# Minibinder variants against RNA 2',3'-cyclic phosphodiesterase

The target was RNA 2',3'-cyclic phosphodiesterase from Gammaproteobacteria.

Target sequence: MKAIRAFFAVALPQSIQKNIWSVLEPLRNATPANLIRWTTPTYFHITLQFLQRLEIDHIQALTDGVHKVFKNKNKFYLELGTLEWFPASKKPRLISLSVGPQDILRDLSAGIGQVISGLNYPVESRPFRGHLTIGRVVNHNVMLQQLLPMELPIIPPVLIEEFYLIESKPGKEGSNYFPLAQFPLQ

Starting binder sequence: VELKPWPGGVFSAEEMRRNFRENLAAYLSGEVENELTEEQIEKPDPDAPYDHAAAFGDEEFFERYP

Predicted starting complex, target first:
Amino acid sequence: MKAIRAFFAVALPQSIQKNIWSVLEPLRNATPANLIRWTTPTYFHITLQFLQRLEIDHIQALTDGVHKVFKNKNKFYLELGTLEWFPASKKPRLISLSVGPQDILRDLSAGIGQVISGLNYPVESRPFRGHLTIGRVVNHNVMLQQLLPMELPIIPPVLIEEFYLIESKPGKEGSNYFPLAQFPLQ
Amino acid sequence: VELKPWPGGVFSAEEMRRNFRENLAAYLSGEVENELTEEQIEKPDPDAPYDHAAAFGDEEFFERYP
């Protein structure tokens, strides 16, 4: 094997995973069965960059480069917001929580992008917008807009102290994740 | 050799370093059990591409990968 699929992401502490899962229980109860494949709380994450085909012999250089770029970058507080469908159009594919500050998340994504580009991988040119996927639509025959008016309890800001490089492999019930590296913030 | 799965959330630095080292070593030794082929890697992963497309606002992506 020469290559893998991988992504860089912010993950959430276990207490926050449980809090999000609990806050969303009314939504899950109000949602018809088999409509949404809900994200397992341990897999809650905010994607920063994605590598469809990362060559295995590039992993060390990639991780060394990202460590160097981020060795003096500060921790920050992640803000969790409201429910959103994505796309916001007539045929949504994801339900997510809005997240912020977007300028901080965008800076993380851009810093990683510099290292990826330096290894001659393509880097996304479109504007970055972070999000926290909580479910994927698996049945498109039902009107989903009835679910969005639900207001959520406020989740306190979350201190983010690191981000990760994660391999994504297909599995029977969606993708399985395997850690490859960790990048502390200061 | 099986890769060590992502446990989720924030965990100890020692546990993370062990898991990362073991997973990378498995790849470098060629002993990974559930290897993906080049064809499988190049095909869209509905979970990972959706998260990436949403992060970059790529609604057109979903027309290709419904």
């Amino acid at each position: 094997m020469k290559a893998i699929r991988a992504f860089f992401a912010v993950a959430l502490p276990q207490s926050i995973q449980k809090n999000i899962w609990s806050v969303l229980e009314p939504l899950r109860n109000a949602t018809p069965a088999n409509l949404i494949r809900w994200t397992t709380p341990t897999y809650f994450h905010i994607t920063l960059q994605f590598l469809q085909r990362l060559e295995i012999d590039h992993i060390q250089a990639l991780t060394d480069g990202v460590h160097k770029v981020f060795k003096n970058k500060n921790k920050f507080y992640l803000e969790l917001g409201t429910l959103e469908w994505f796309p916001a159009s007539k045929k949504p594919r994801l339900i997510s929580l809005s997240v912020g500050p977007q300028d901080i998340l965008r800076d993380l994504s851009a810093g990683i992008g510099q290292v990826i580009s330096g290894l001659n991988y393509p880097v996304e040119s479109r504007p970055f917008r972070g999000h926290l996927t909580i479910g994927r639509v698996v049945n498109h025959n039902v009107m989903l807009q009835q679910l969005l008016p639900m207001e959520l309890p406020i989740i306190p800001p979350v201190l983010i102290e690191e981000f990760y490089l994660i391999e994504s492999k297909p599995g029977k019930e969606g993708s399985n994740y395997f850690p490859l590296a960790q990048f502390p913030l200061q | 050799v099986e890769l060590k799965p992502w446990p989720g959330g924030v965990f100890s630095a020692e546990e993370m370093r062990r898991n990362f080292r073991e997973n990378l070593a498995a790849y470098l030794s060629g002993e990974v059990e559930n290897e993906l082929t080049e064809e499988q890697i190049e095909k869209p992963d509905p979970d990972a591409p959706y998260d990436h497309a949403a992060a970059f606002g790529d609604e057109e992506f979903f027309e290709r990968y419904p």

All structures and binding effects described here were predicted by computation, and none was measured.

## 1. Histidine 52 to phenylalanine

For the binder carrying histidine 52 to phenylalanine, predicted association with the target was on par with the parent sequence, the best design so far. In binder helix 3, histidine had rested against target Phe50, and phenylalanine also reached Gln49 and Glu124. The wider contact brought no evident gain, and histidine stayed.

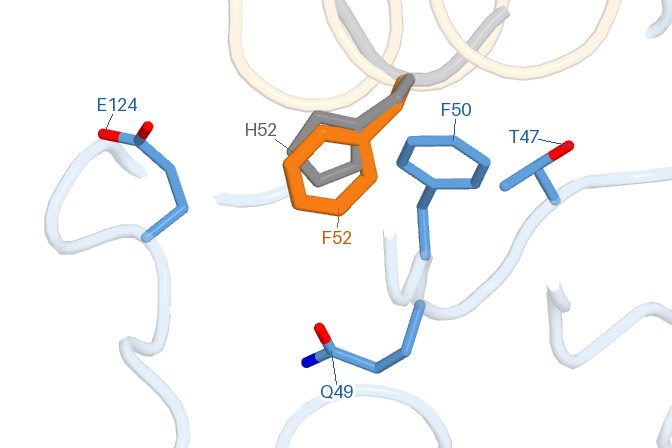
Histidine 52 (gray) to phenylalanine (orange), with target Thr47, Gln49, Phe50 and Glu124 in blue. Each close-up shows one of several predicted models, with close polar atoms joined by dashes; the description keeps to bonds found in a majority of the models.

## 2. Glutamate 38 to tyrosine

With the parent sequence as the baseline, glutamate 38 to tyrosine kept predicted affinity about level. This helix 2 position exchanged a salt bridge with target Arg53 for packing against the same residue. Aromatic rings can lie favorably along arginine, so one interaction may have compensated for the other. The replacement was not kept.

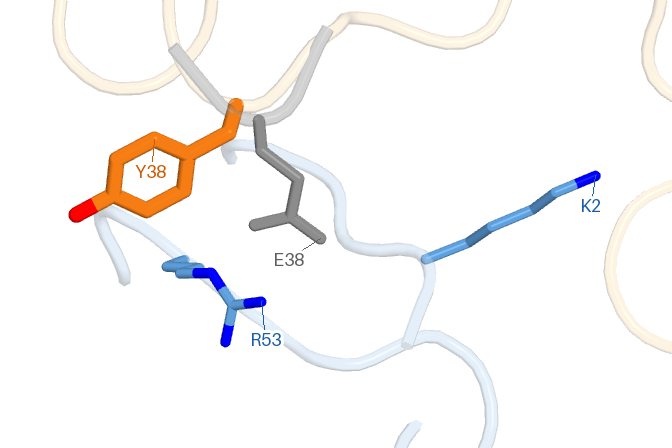
Glutamate 38 to tyrosine, beside target Lys2 and Arg53.

## 3. Glycine 57 to aspartate

The binder was changed from glycine 57 to aspartate, and the computed outcome for binding was a decline. The loop glycine had grazed target Phe86, while aspartate found no lasting partner. Nearby, binder Ala54 lost target Phe86, Phe56 lost Glu124, and Ala55 lost its backbone hydrogen bond to Arg129, though it gained contact with Arg126. Glycine, which was retained, may allow a backbone shape that seats these neighbors.

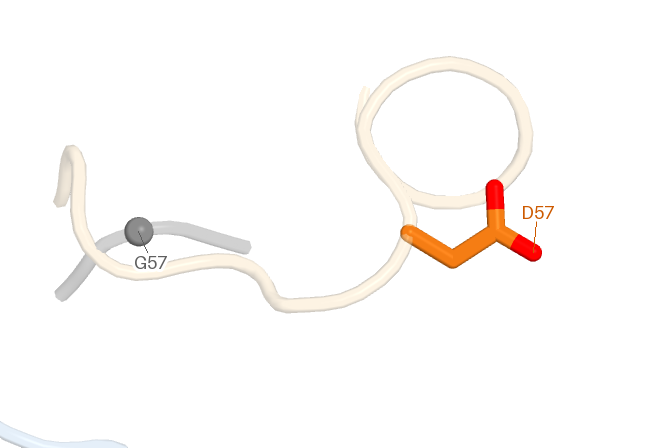
Glycine 57 to aspartate, with the old binder laid onto the new pose.

## 4. Isoleucine 41 to phenylalanine

Modelling isoleucine 41 to phenylalanine suggested essentially unchanged binding. In helix 2, both residues touched target Ala3 and Arg53 and hydrogen-bonded through their backbone to Gln52. The larger ring also met target Ile4 without apparent benefit, so isoleucine remained.

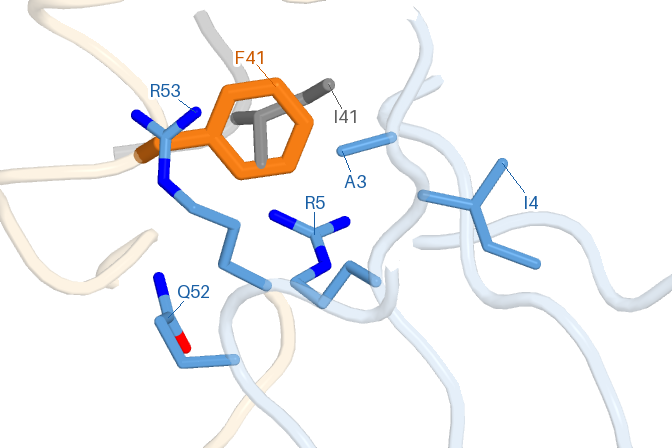
Isoleucine 41 to phenylalanine, among target Ala3, Ile4, Gln52 and Arg53.

## 5. Lysine 43 to leucine

The predicted affinity of the lysine 43 to leucine candidate came out behind the parent sequence. The loop lysine had only brushed target Arg5 and Gln52. Leucine made backbone hydrogen bonds to both and leaned on Pro170, but binder Asp45 lost its hydrogen bond to target Ser175. These mixed changes did not clearly explain the decline. Lysine stayed.

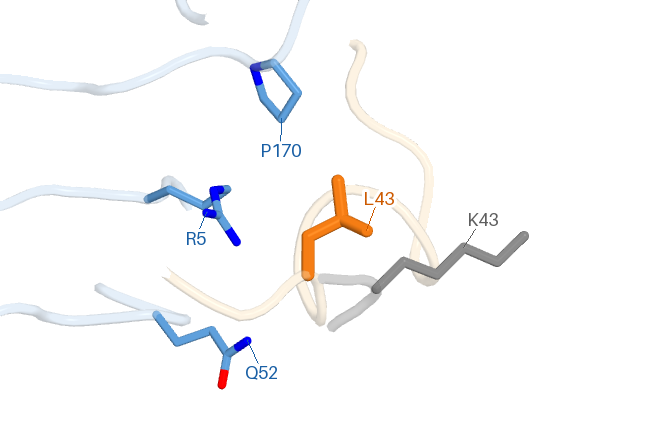
Lysine 43 to leucine near target Arg5, Gln52 and Pro170, with the old binder laid onto the new pose.

## 6. Alanine 55 to methionine

With alanine 55 to methionine, modelled association roughly matched the parent sequence. This helix 3 residue kept its contact with target Phe128 and its backbone hydrogen bond to Arg129, and extended to Thr47. Binder Asp51 switched a hydrogen bond from target His45 to His131, and binder Ala53 met target Phe86. The site seemed to have room for a flexible nonpolar chain, but methionine was not adopted.

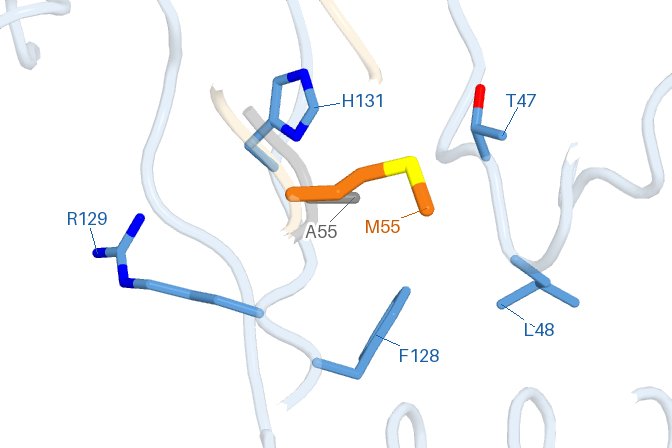
Alanine 55 to methionine, with target Thr47, Phe128, Arg129 and His131.

## 7. Aspartate 51 to threonine

Relative to the parent sequence, aspartate 51 to threonine held computed affinity near baseline. From helix 3, aspartate had hydrogen-bonded to target His45 and Thr133 and formed a salt bridge with Arg136, whereas threonine simply touched Thr47. The polar bonds may have done little more than repay the cost of stripping water from a charged group. Aspartate was retained.

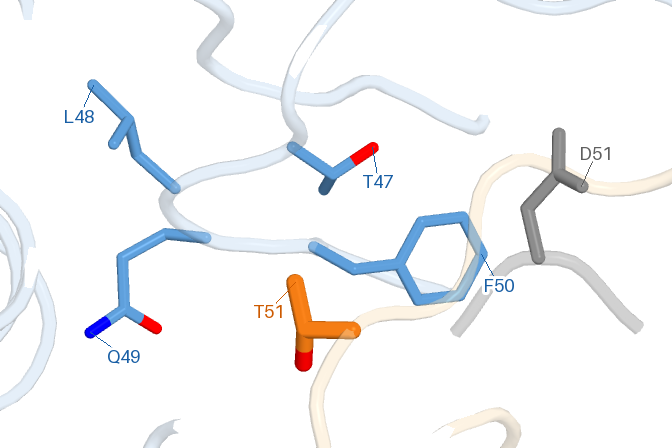
Aspartate 51 to threonine near target Thr47, Leu48, Gln49 and Phe50, with the old binder laid onto the new pose.

## 8. Phenylalanine 62 to glutamine

The replacement was phenylalanine 62 to glutamine, and predicted binding declined. The loop phenylalanine had nestled against target Phe86, Pro87 and Arg93. The candidate could not be placed reliably, so its contacts were unknown, but a polar amide plausibly substituted poorly for a ring on this patch. Phenylalanine stayed.

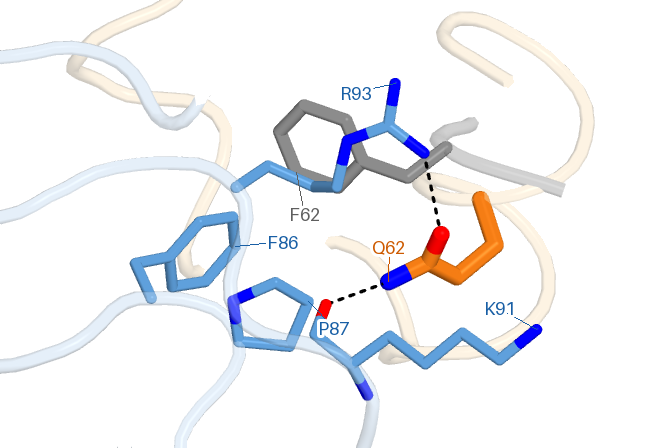
Phenylalanine 62 to glutamine, with target Phe86, Pro87 and Arg93.

## 9. Alanine 55 to glutamate

Modelling alanine 55 to glutamate suggested poorer binding, and the replacement was dropped. Alanine had sat against target Phe128, while the position of glutamate was too uncertain to assign contacts. Because methionine had been tolerated here, a negative charge beside the aromatic ring seemed a likelier cause than size.

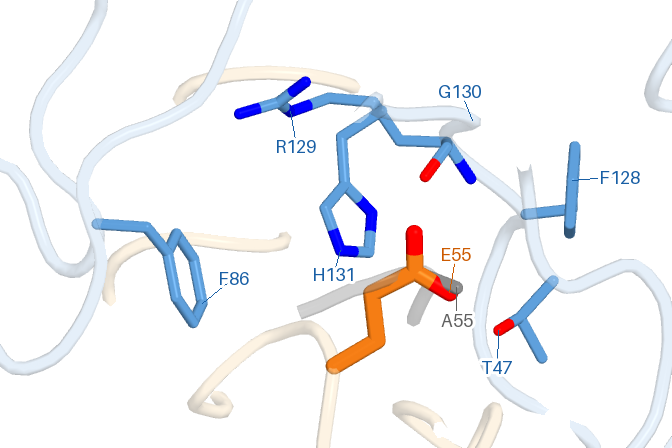
Alanine 55 to glutamate near target Phe128, Arg129 and His131, with the variant laid onto the earlier pose.

## 10. Glycine 9 to leucine

Set against the parent sequence, the glycine 9 to leucine candidate came out about even in predicted affinity. The loop glycine had only skimmed the target. Leucine settled onto target Leu12 and Pro13, and binder Trp6, Met16 and Gln40 gained contacts, but binder Val10 lost Pro13. Leucine may partly have taken over its neighbor's role, and it was not kept.

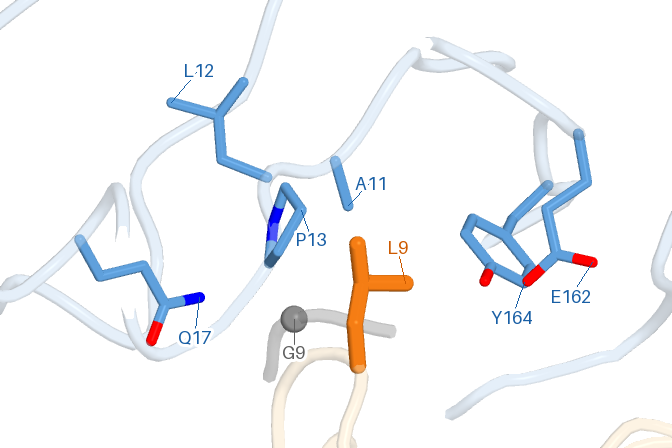
Glycine 9 to leucine, beside target Ala11, Leu12, Pro13 and Tyr164.

## 11. Asparagine 34 to proline

For the binder carrying asparagine 34 to proline, predicted association was favored over the parent sequence. Asparagine had contacted target Lys169, partly through a backbone hydrogen bond. Proline instead lay against target Lys2, Ala3, Ile4 and Ile56. Binder Glu33 gained a salt bridge to target Lys2, and binder Arg17 reached Gln182. The ring probably suited this largely nonpolar patch and may have stiffened the loop. This candidate became the parent sequence.

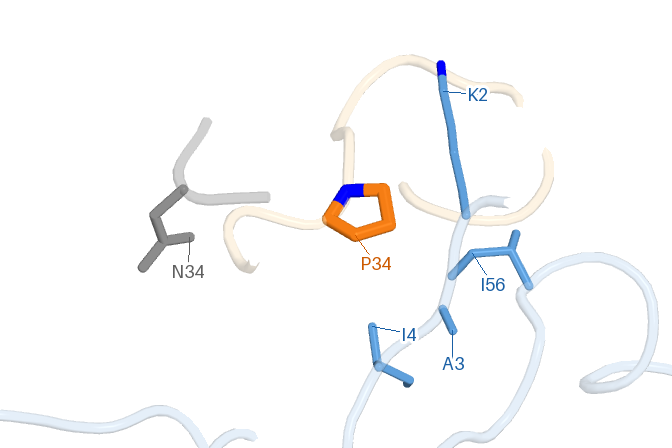
Asparagine 34 to proline near target Lys2, Ala3, Ile4 and Ile56, with the old binder laid onto the new pose.

## 12. Aspartate 58 to glycine

With the new parent sequence as the baseline, aspartate 58 to glycine lowered expected affinity. The loop aspartate had packed and formed a salt bridge with target Arg126, which glycine scarcely reached. Binder Glu60 took up a bridge to that arginine, while binder His52 lost target Phe50. The substitute charge pair apparently did not compensate, and aspartate stayed.

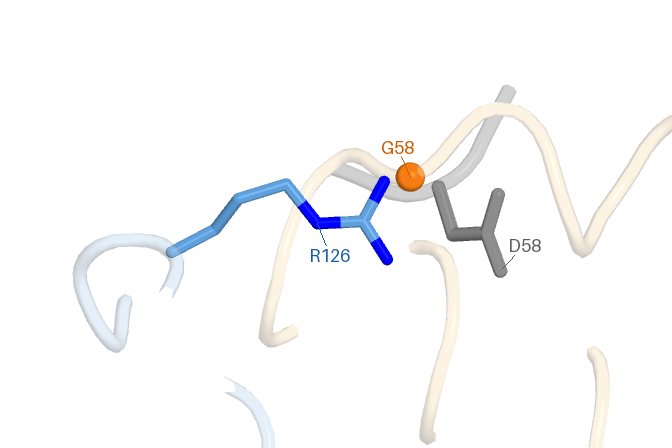
Aspartate 58 to glycine, beside target Arg126.

## 13. Phenylalanine 20 to alanine

The binder was changed from phenylalanine 20 to alanine, and the predicted outcome for binding was a large improvement. From helix 1, the ring had touched target Tyr164 and the strand from Pro179 to Gln182. Alanine kept only Pro179, Leu180 and Ala181. Binder Met16 gained target Pro179, and binder Trp6 gained contact with His45 and a hydrogen bond to the Thr42 backbone, although binder Asp45 lost its salt bridge to Arg5. A small side chain probably let the helix sit more comfortably against the strand. The replacement was carried forward.

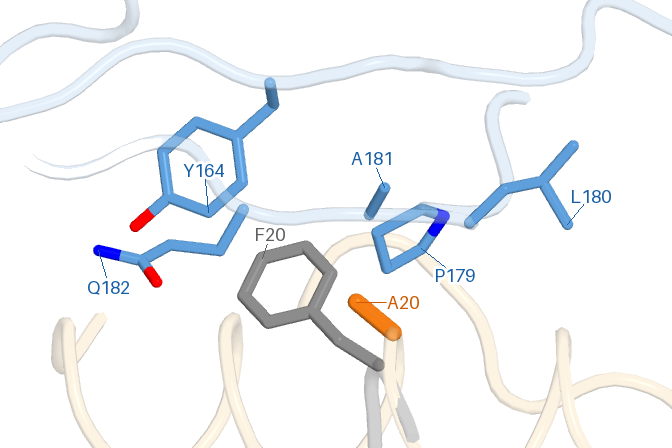
Phenylalanine 20 to alanine, facing target Tyr164 and Pro179 through Gln182.

## 14. Leucine 36 to glutamine

Modelling leucine 36 to glutamine suggested little change in binding. Both side chains rested on target Pro170, so this loop contact seemed to tolerate polarity. Elsewhere, gains such as binder Phe11 on target Tyr164 accompanied losses such as binder Phe62 on target Leu94. Leucine remained.

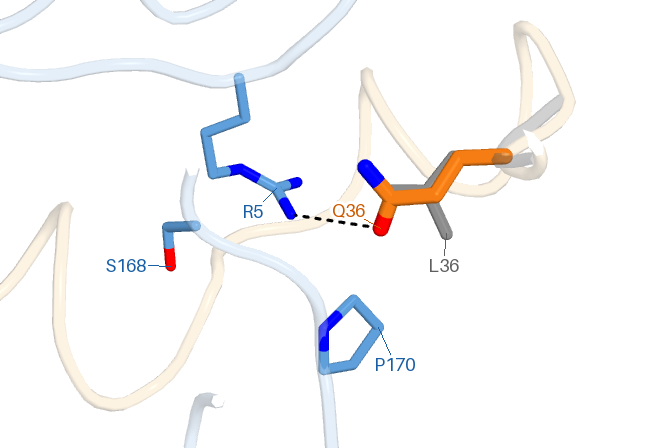
Leucine 36 to glutamine, with target Arg5, Ser168 and Pro170.

## 15. Proline 49 to alanine

The computed affinity of the proline 49 to alanine candidate came out ahead of the parent sequence. In helix 3, proline had made only glancing contact with target Leu94 and Arg136, whereas alanine packed against Phe50. Farther away, binder Trp6 and Phe11 gained contacts while Arg17, Glu59 and Phe62 lost some. Removing proline's backbone constraint may have let the helix settle toward target Phe50. This candidate became the parent sequence.

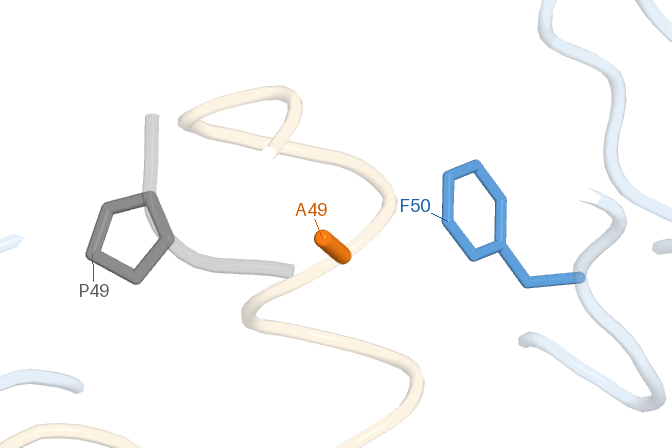
Proline 49 to alanine near target Phe50, with the old binder laid onto the new pose.

## 16. Aspartate 47 to glutamate

For the binder carrying aspartate 47 to glutamate, predicted association was comparable to the parent sequence. In helix 3, both acids formed salt bridges with target Arg37 and Arg136. Glutamate added contact with target Gly174 and exchanged a hydrogen bond to Ser175 for one to Tyr177. With the charge preserved, either length appeared acceptable, and aspartate stayed.

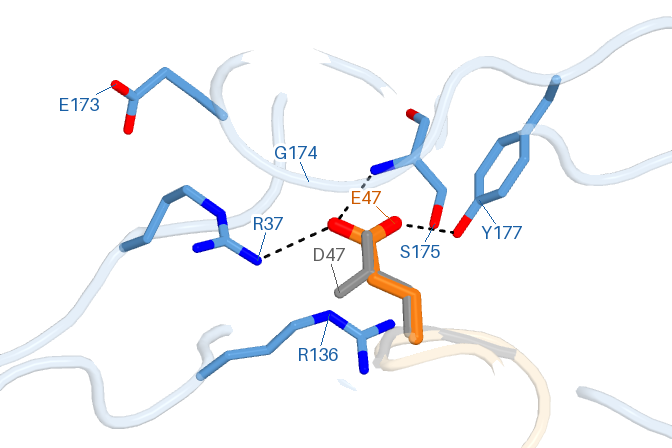
Aspartate 47 to glutamate, among target Arg37, Arg136, Ser175 and Tyr177.

## What the predictions favored

The best design combined asparagine 34 to proline, phenylalanine 20 to alanine and proline 49 to alanine. Its predicted binding was far better than that of the start, and its interface was modelled with confidence.

Final binder sequence: VELKPWPGGVFSAEEMRRNARENLAAYLSGEVEPELTEEQIEKPDPDAAYDHAAAFGDEEFFERYP

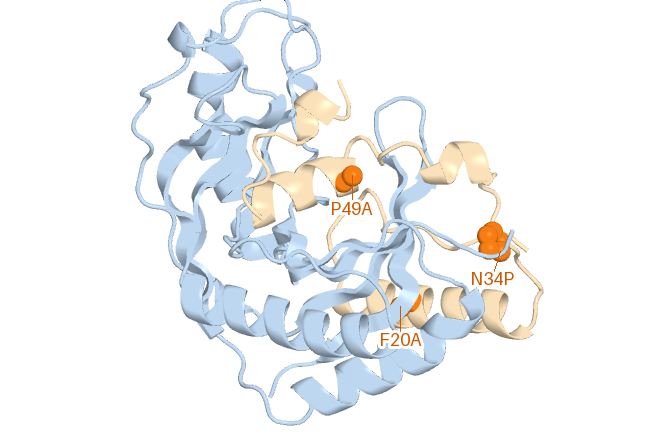
The final complex, with the target pale blue, the binder pale orange and side chains that differ from the start as orange spheres.

The predictions favored a small side chain at binder position 20 against the target strand around Leu180, proline at 34 beside target Ile4 and Ile56, and alanine at 49 against target Phe50. They also favored keeping an aromatic ring at 62 on target Phe86 and Pro87, aspartate at 58 beside target Arg126, glycine at 57 and lysine at 43. Either acid at 47 paired with target Arg37 and Arg136. Binder Trp6, Tyr27 and Asp45 made extensive modelled contacts but were not varied.

The choices to avoid were a bulky ring at 20, proline at 49, leucine at 43, acids at 55 or 57, glycine at 58 and glutamine at 62. Larger nonpolar side chains at 9, 41, 52 and 55 added contact without improving predicted binding, which suggested that local fit and backbone shape mattered more than added bulk.